The target is a response regulatory domain-containing protein from Bacteria candidate phyla.

Target sequence: MSKILMIEDDIMLAQMYQRKLEENGLSVKLAYSGTEGLAEAQMEKPDLILLDIMMPKMNGFDVLKRLKENIILKEIPVIVLTALTQDSDREESKKLGAVDYLIKSDFTPGQIIDKIQKYLK

Starting binder sequence: MSAYEKLREGAKNGTFEDVLKEFKKEKKGKEDEWLDVLIDAWKLLDEMDKKDRKKYFKIIKKVI

In silico complex, binder last:
């Protein structure tokens, strides 16, 4: 069973994603901050990470950088799932090692699931 | 009428945000039921074109 870690500071939105993904056979753990997300990634060793880079207290790019600097965690695919629409943010995410960049308002729940499953083996 | 049907009608007649806010008030203290309403609102986006999905997703985000 594939394990997903979602790092998203908006609690209700995170729960909406968790419920939809679990209805589709994925196991989802939530982290509501960058610090919590890094700790959970180390403990759970998930198969994929969904990361919102728009978080008020911690720069999501720093979270992504730290994930990719860790010898074990860097192998975990990271999809950025965020409200940010700027090309520079997309480019920075790719530079730091994200496998995809999804703007939340552009994708239906089903489309997000298809993207996630593309990167799971 | 179900939450999904009321929200769908609200999207057609321009009252979606008001309908969603009423459910938030009604479900205050009933977080599982409020989450059910939000999931219905989000499922409705599957029926919408890209322009409307962006509009209504922003409304959902605003209300939660």
């Amino acid at each position: 069973m594939s394990k997903i870690l979602m790092i998203e500071d908006d609690i209700m939105l995170a729960q909406m994603y968790q419920r939809k993904l679990e209805e589709n056979g994925l196991s989802v753990k939530l982290a509501y901050s960058g610090t919590e997300g890094l700790a959970e990634a180390q403990m759970e060793k998930p198969d994929l990470i969904l990361l919102d880079i728009m978080m008020p207290k911690m720069n999501g790019f720093d979270v992504l950088k730290r994930l990719k600097e860790n010898i074990i965690l860097k192998e975990i695919p990271v999809i950025v799932l965020t409200a940010l629409t700027q090309d520079s943010d997309r480019e920075e995410s790719k530079k730091l090692g994200a496998v995809d960049y999804l703007i939340k308002s552009d994708f239906t729940p089903g489309q997000i699931i298809d993207k996630i499953q593309k990167y799971l083996k | 009428m179900s939450a999904y049907e009321k929200l769908r009608e609200g999207a057609k007649n321009g009252t979606f945000e008001d309908v969603l806010k009423e459910f938030k008030k009604e479900k205050k203290g009933k977080e599982d039921e409020w989450l059910d309403v939000l999931i219905d609102a989000w499922k409705l986006l599957d029926e919408m074109d890209k322009k409307d999905r962006k509009k209504y997703f922003k409304i959902i985000k605003k209300v939660i």

Every structure and outcome here is computed, and none is measured.

Problem: Would I regret ordering the binder mutant Trp42Met?

Solution: Probably, as predicted binding gets worse. In the binder's third helix, Trp42 lies against the target's Met16, Tyr17, Lys20 and Pro109. The mutant cannot be placed reliably, so its contacts are unknown. In this parent, a slim methionine may not make up for the broad ring. Trp42 stays.

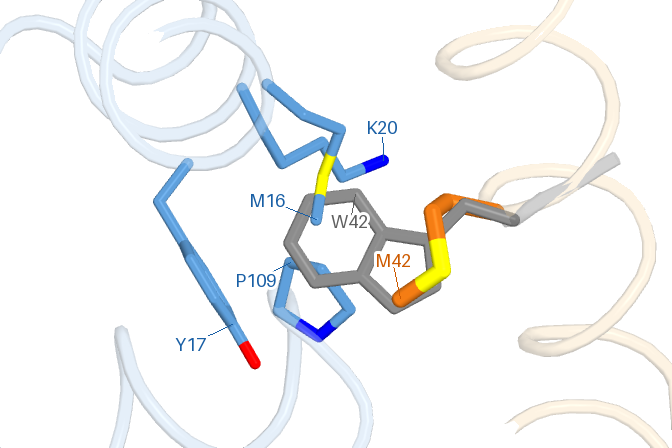
Trp42Met near target Met16, Tyr17, Lys20 and Pro109, with the old side chain gray, the new one orange and target residues blue. Here and below, any dashes link polar atoms that lie close in one sampled model; only those that persist from model to model count as bonds in the text.

Problem: What is the verdict on Arg53Met/Lys61His?

Solution: Beneficial, by prediction, and this mutant becomes the parent. Both positions are in the binder's fourth helix. Arg53 rested on target Thr108, whereas Met53 also reaches Asp106 and Phe107. His61 gives up the lysine's salt bridge to target Asp10 and only grazes Leu13, which binder Phe57 and Ile64 no longer touch. Broader packing at 53 may outweigh these losses, but neither substitution is tested alone.

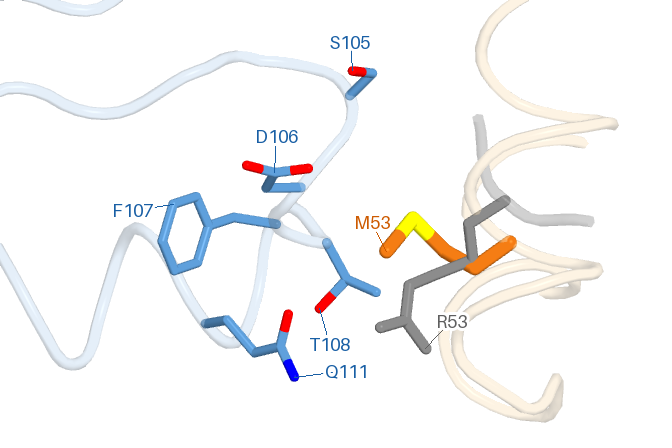
Arg53Met beside target Ser105, Asp106, Phe107 and Thr108.

Problem: With Ile64Leu, would the binder hold the target more firmly?

Solution: No, it is predicted to hold about as firmly as before. The binder's last residue, in a loop, shifts from target Met12 and Met16 to Met12 and Leu13. Swapping one hydrophobic neighbour for another seems an even trade for these equally sized side chains. Ile64 stays.

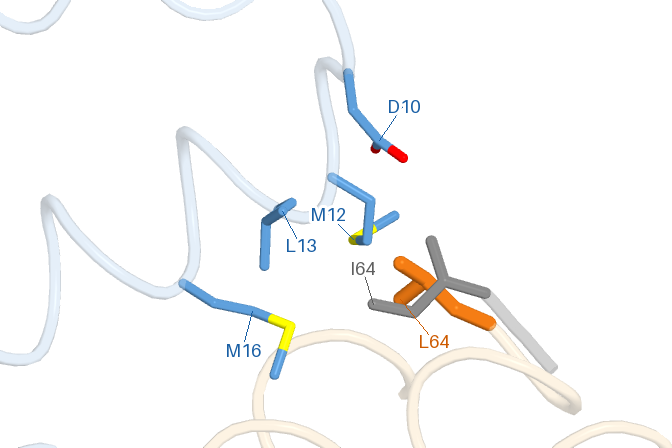
Ile64Leu beside target Met12, Leu13 and Met16.

Problem: Is Leu35Ala an order I would regret?

Solution: Very likely, since predicted binding is much worse. From the third helix, Leu35 covers Met12, Gln15, Met16 and Arg19 on a target helix. The mutant has no dependable bound arrangement, and alanine's methyl group is presumably too short to cover that surface. The parent stands.

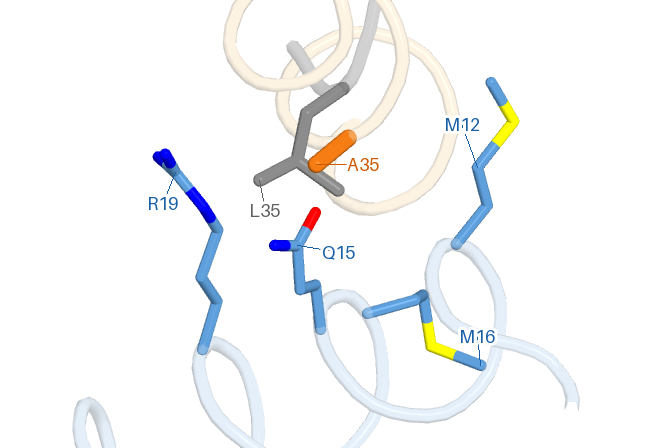
Leu35Ala near target Met12, Gln15, Met16 and Arg19.

Problem: And the verdict on Leu35Trp?

Solution: Strongly detrimental in the prediction, so Leu35 stays. Again, where the binder sits is uncertain. Tryptophan offers ample hydrophobic surface, but its rigid rings may not fit where leucine lies between target Met12 and Arg19.

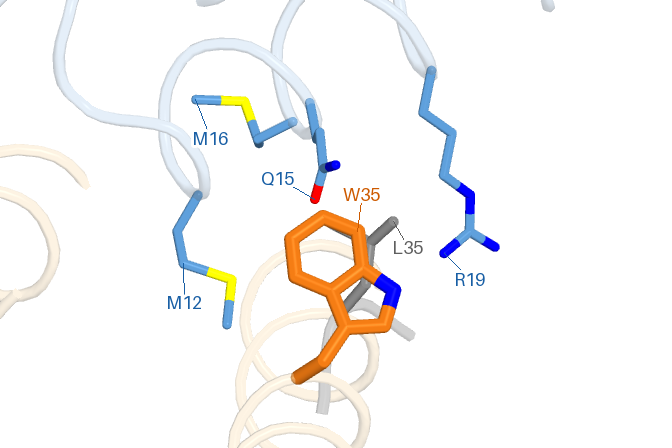
Leu35Trp near target Met12, Gln15, Met16 and Arg19.

Problem: Would Leu35Tyr/Asp36Asn give a firmer hold?

Solution: No, the predicted hold is far weaker, and no trustworthy complex emerges. Tyrosine puts another bulky ring at 35, while neutral asparagine cannot keep the salt bridge from binder Asp36 to target Arg19. Either or both could be responsible, and neither is kept.

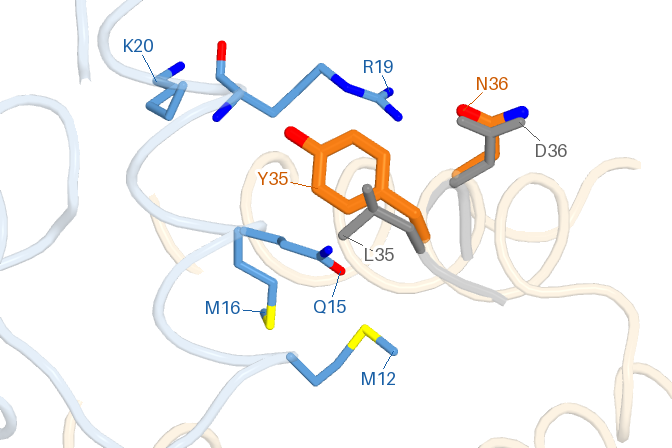
Leu35Tyr/Asp36Asn laid onto the parent's pose, near target Met12, Gln15, Met16, Arg19 and Lys20.

Problem: Would I be sorry to have ordered Ile39Met?

Solution: No, predicted binding improves greatly. Ile39, in the third helix, touches target Met16 and Arg19. Met39 keeps both and extends to Lys20, while binder Ile64 regains target Leu13. A long, unbranched side chain probably lies well along the hydrocarbon stems of arginine and lysine. This mutant is the new parent.

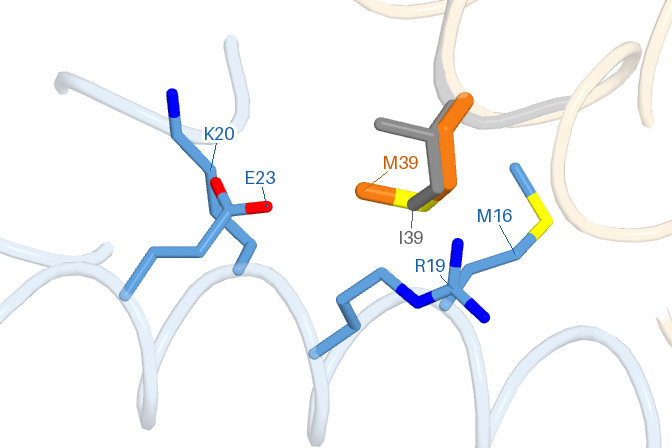
Ile39Met beside target Met16, Arg19, Lys20 and Glu23.

Problem: What is the verdict on Met39Leu?

Solution: Predicted to be detrimental. Like isoleucine, leucine meets target Met16 and Arg19 but falls short of Lys20. Binder Lys54 also loses target Ser105. Both branched residues trail methionine, which suggests that reach matters here as well as hydrophobicity. Met39 stays.

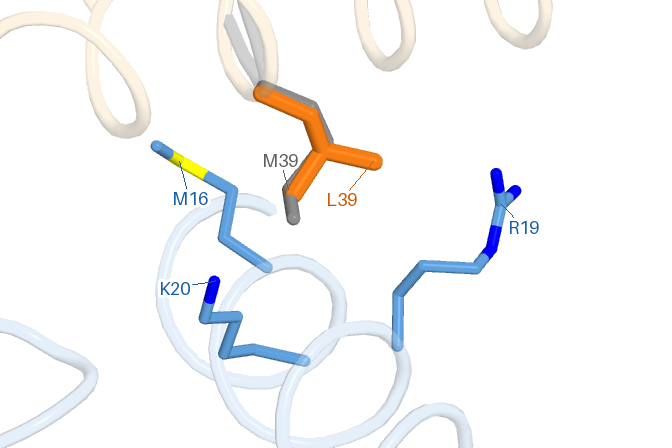
Met39Leu beside target Met16, Arg19 and Lys20.

Problem: Would the binder grip more firmly with Leu38Lys?

Solution: No, less firmly, according to the model. Leu38, in the third helix, touches target Met12 and Met16, and lysine keeps only Met16. Binder Trp34 and Leu35 lose Met12 too, and Leu35 leaves Gln15, although binder Leu45 gains target Pro109. A long, charged side chain probably disturbs this hydrophobic patch. The parent is unchanged.

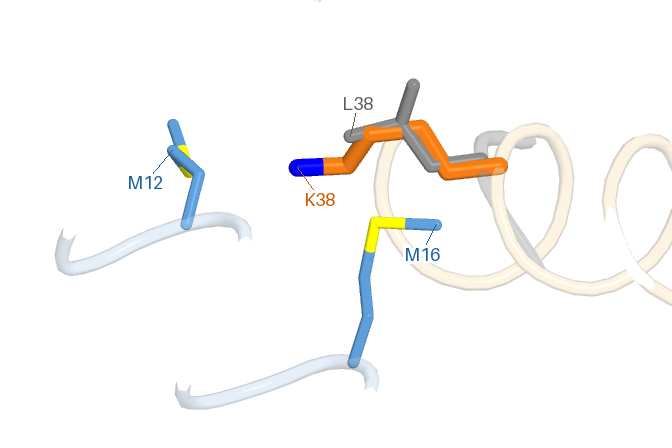
Leu38Lys beside target Met12 and Met16.

Problem: Would I regret ordering Glu31Asp/Leu35Ile?

Solution: Probably, for predicted binding falls. Position 31, in the third helix, only brushes target Met12 with either acid. Ile35 retains target Met12, Gln15 and Arg19 but loses Met16, and binder Ile64 slips off target Leu13. The contacts cast suspicion on Ile35, though a double mutant cannot settle it. The pair is dropped.

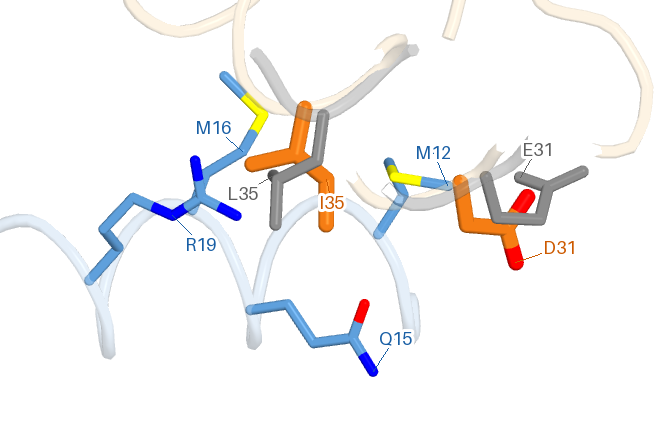
Glu31Asp/Leu35Ile beside target Met12, Gln15, Met16 and Arg19.

Problem: What is the verdict on Glu31Asp alone?

Solution: Neutral, as computed, and Glu31 stays. The shorter acid keeps the same charge and the same glancing contact with target Met12. This points to Leu35Ile as the source of the double mutant's loss.

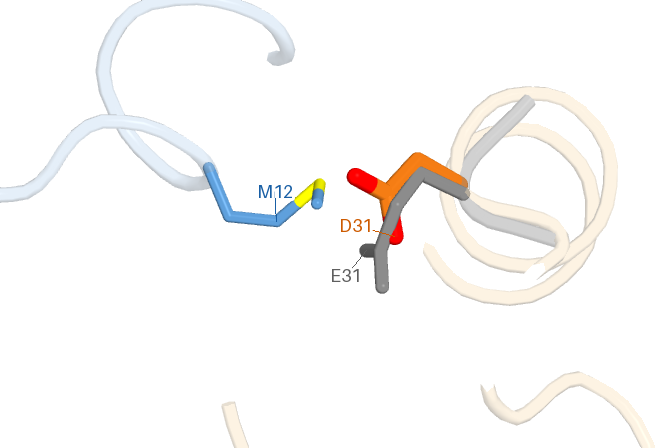
Glu31Asp near target Met12.

Problem: Would Ile64Phe tighten the binder's hold?

Solution: No, the modelled hold is much looser. Phenylalanine keeps isoleucine's contacts with target Met12 and Leu13 and adds Asp10 and Met16. Binder His61 gains a hydrogen bond to target Asp10, while binder Leu35 loses Met12. These contacts do not explain so large a drop, though the ring may crowd the site. Ile64 is retained.

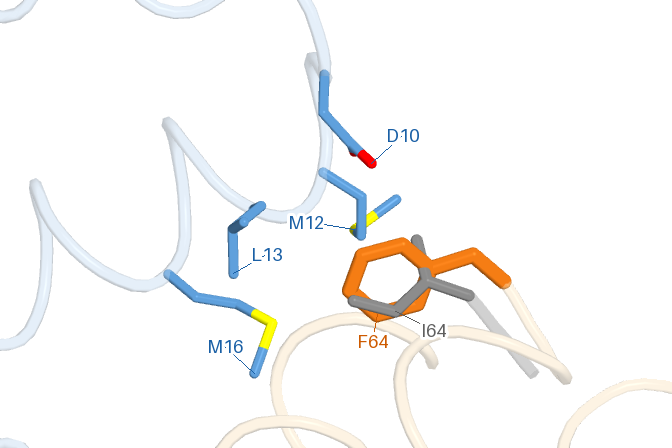
Ile64Phe beside target Asp10, Met12, Leu13 and Met16.

Problem: Is Leu45Asn something I would regret ordering?

Solution: Very likely, as predicted binding drops sharply. Leu45, in the third helix, only skims target Thr108, and asparagine makes no consistent contact with the target. So small a change hardly explains the result. Leucine may support the binder's own fold, a job that suits polar, helix-weakening asparagine poorly. The parent stands.

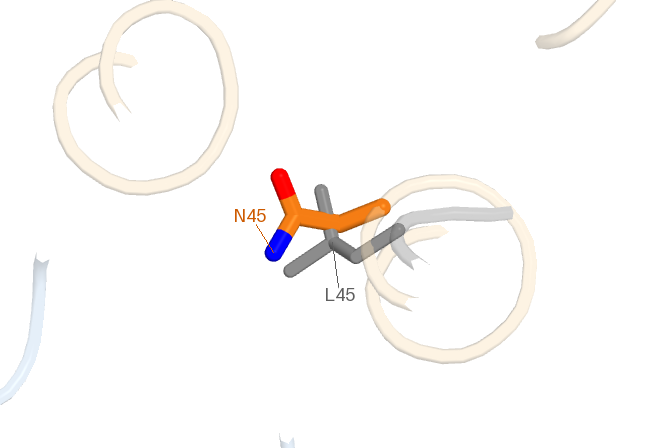
Leu45Asn, with no target residue close enough to be drawn.

Problem: What is the verdict on Leu38Gly?

Solution: Beneficial in the prediction, making this mutant the parent. Leucine lay against target Met12 and Met16, which glycine scarcely reaches, and binder Leu35 also loses Met12. The contacts do not account for the gain. Perhaps removing the side chain lets the helix settle better against the target, whereas lysine kept the bulk and added a charge.

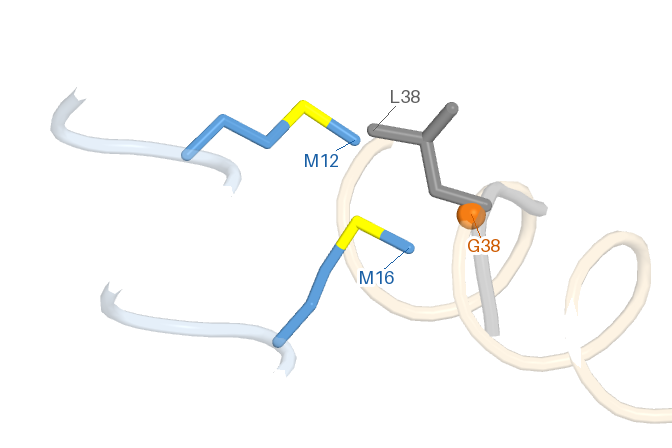
Leu38Gly near target Met12 and Met16.

Problem: In the present parent, would Trp42Met give a firmer hold?

Solution: No, the predicted hold is about the same. Trp42 now touches target Leu13, Met16, Tyr17 and Pro109, and methionine keeps all but Leu13. Binder Phe57 picks up that residue, and binder Met53 gains target Ser105. This substitution was harmful in the starting design, so its effect evidently depends on the rest of the binder. Trp42 stays.

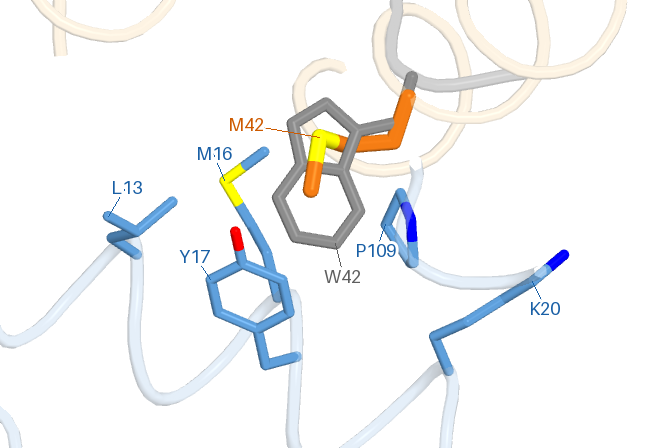
Trp42Met beside target Leu13, Met16, Tyr17, Lys20 and Pro109.

Problem: Would ordering Ile64Met be cause for regret?

Solution: Probably, because predicted binding weakens. Methionine keeps target Met12 but trades Leu13 for Met16, while binder Leu35 regains Met12. Isoleucine and leucine scarcely differed over a similar trade, so the contacts explain little. A compact, branched side chain may simply sit more steadily at the chain's end. Ile64 remains.

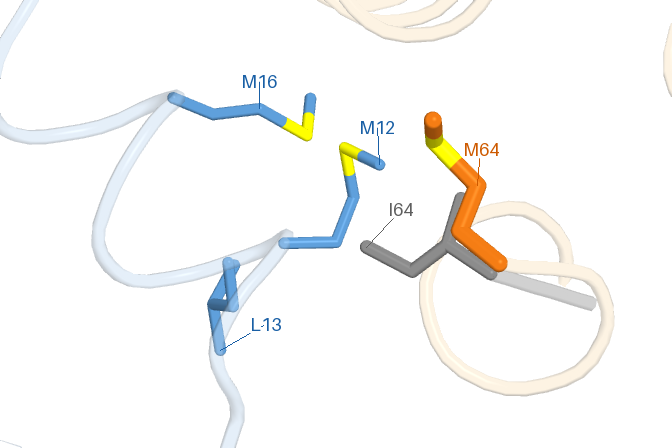
Ile64Met beside target Met12, Leu13 and Met16.

Problem: What is the verdict on Leu35Ile by itself?

Solution: Detrimental, the model predicts. In this parent Leu35 meets target Gln15, Met16 and Arg19, and isoleucine loses Met16, as it did in the double mutant. Branching nearer the backbone seems to spoil the fit even at equal size. Leu35 is kept.

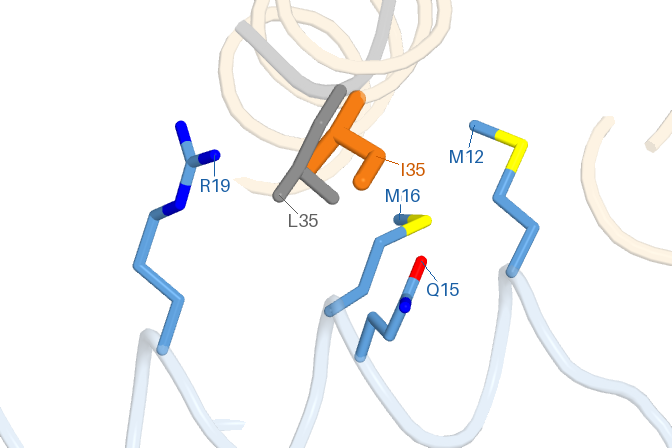
Leu35Ile beside target Met12, Gln15, Met16 and Arg19.

Problem: Would the binder hold on more firmly with Asp46Thr?

Solution: No, far less firmly, by prediction. Asp46, in the third helix, forms a salt bridge with target Lys20 and a hydrogen bond with Thr108. Uncharged threonine has no lasting contact with the target. Binder Met39, Met53 and Lys54 also lose target Lys20, Phe107 and Ser105, respectively. The carboxylate probably holds the surrounding interface in register. Asp46 stays.

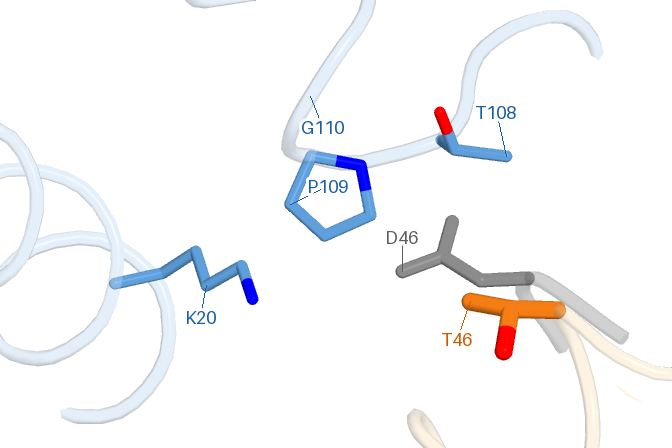
Asp46Thr near target Lys20, Thr108, Pro109 and Gly110.

Problem: Would I regret an order for Trp42Phe?

Solution: No, it improves predicted binding. Phenylalanine keeps tryptophan's contacts with target Leu13, Met16, Tyr17 and Pro109, while binder Met53 gains target Ser105 and binder Phe57 gains Leu13. Methionine brought those same gains without improvement but did not reach Leu13 itself. A smaller ring may cover the whole patch while leaving room for its neighbours. This substitution is kept.

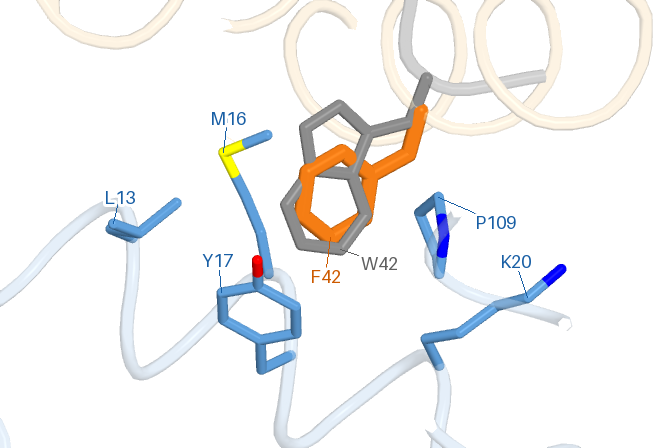
Trp42Phe beside target Leu13, Met16, Tyr17, Lys20 and Pro109.

The best design overall is this last mutant, Leu38Gly/Ile39Met/Trp42Phe/Arg53Met/Lys61His. Its interface is modelled with confidence, and it is predicted to bind far better than the starting binder.

Final binder sequence: MSAYEKLREGAKNGTFEDVLKEFKKEKKGKEDEWLDVGMDAFKLLDEMDKKDMKKYFKIIHKVI

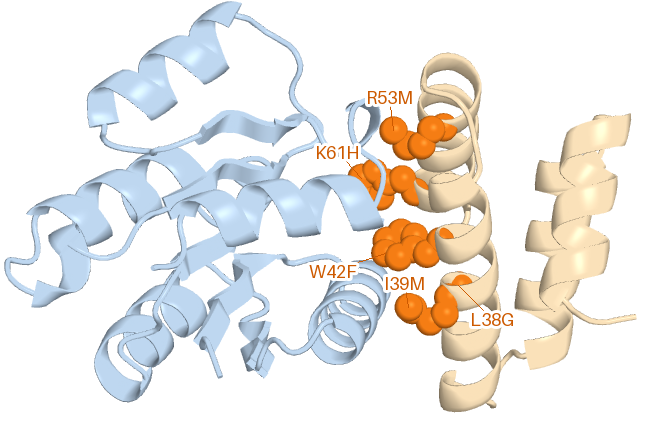
The final complex, with the target pale blue, the binder pale orange and side chains that differ from the start as orange spheres.

The predictions favor hydrophobic side chains of well-matched shape along the target helix that carries Met12, Leu13, Met16 and Tyr17. In the binder, that means leucine at 35, methionine at 39 to reach target Lys20, phenylalanine at 42, and isoleucine or leucine at 64. At 38, they favor glycine over leucine.

Around this core, the predictions favor keeping binder Asp46, which pairs with target Lys20 and hydrogen-bonds to Thr108 and the Gly110 backbone, along with binder Leu45 beside target Pro109. Binder Met53 and His61 are supported only as a pair. Binder Trp34 and Phe57 add packing, and binder Asp36 and Lys54 form salt bridges to target Arg19 and Asp106, but none of these is tested individually.

The predictions argue against alanine, isoleucine or large rings at 35, lysine at 38, branched residues at 39, asparagine at 45, threonine at 46, and phenylalanine or methionine at 64. On this target, they favor a close fit over added bulk.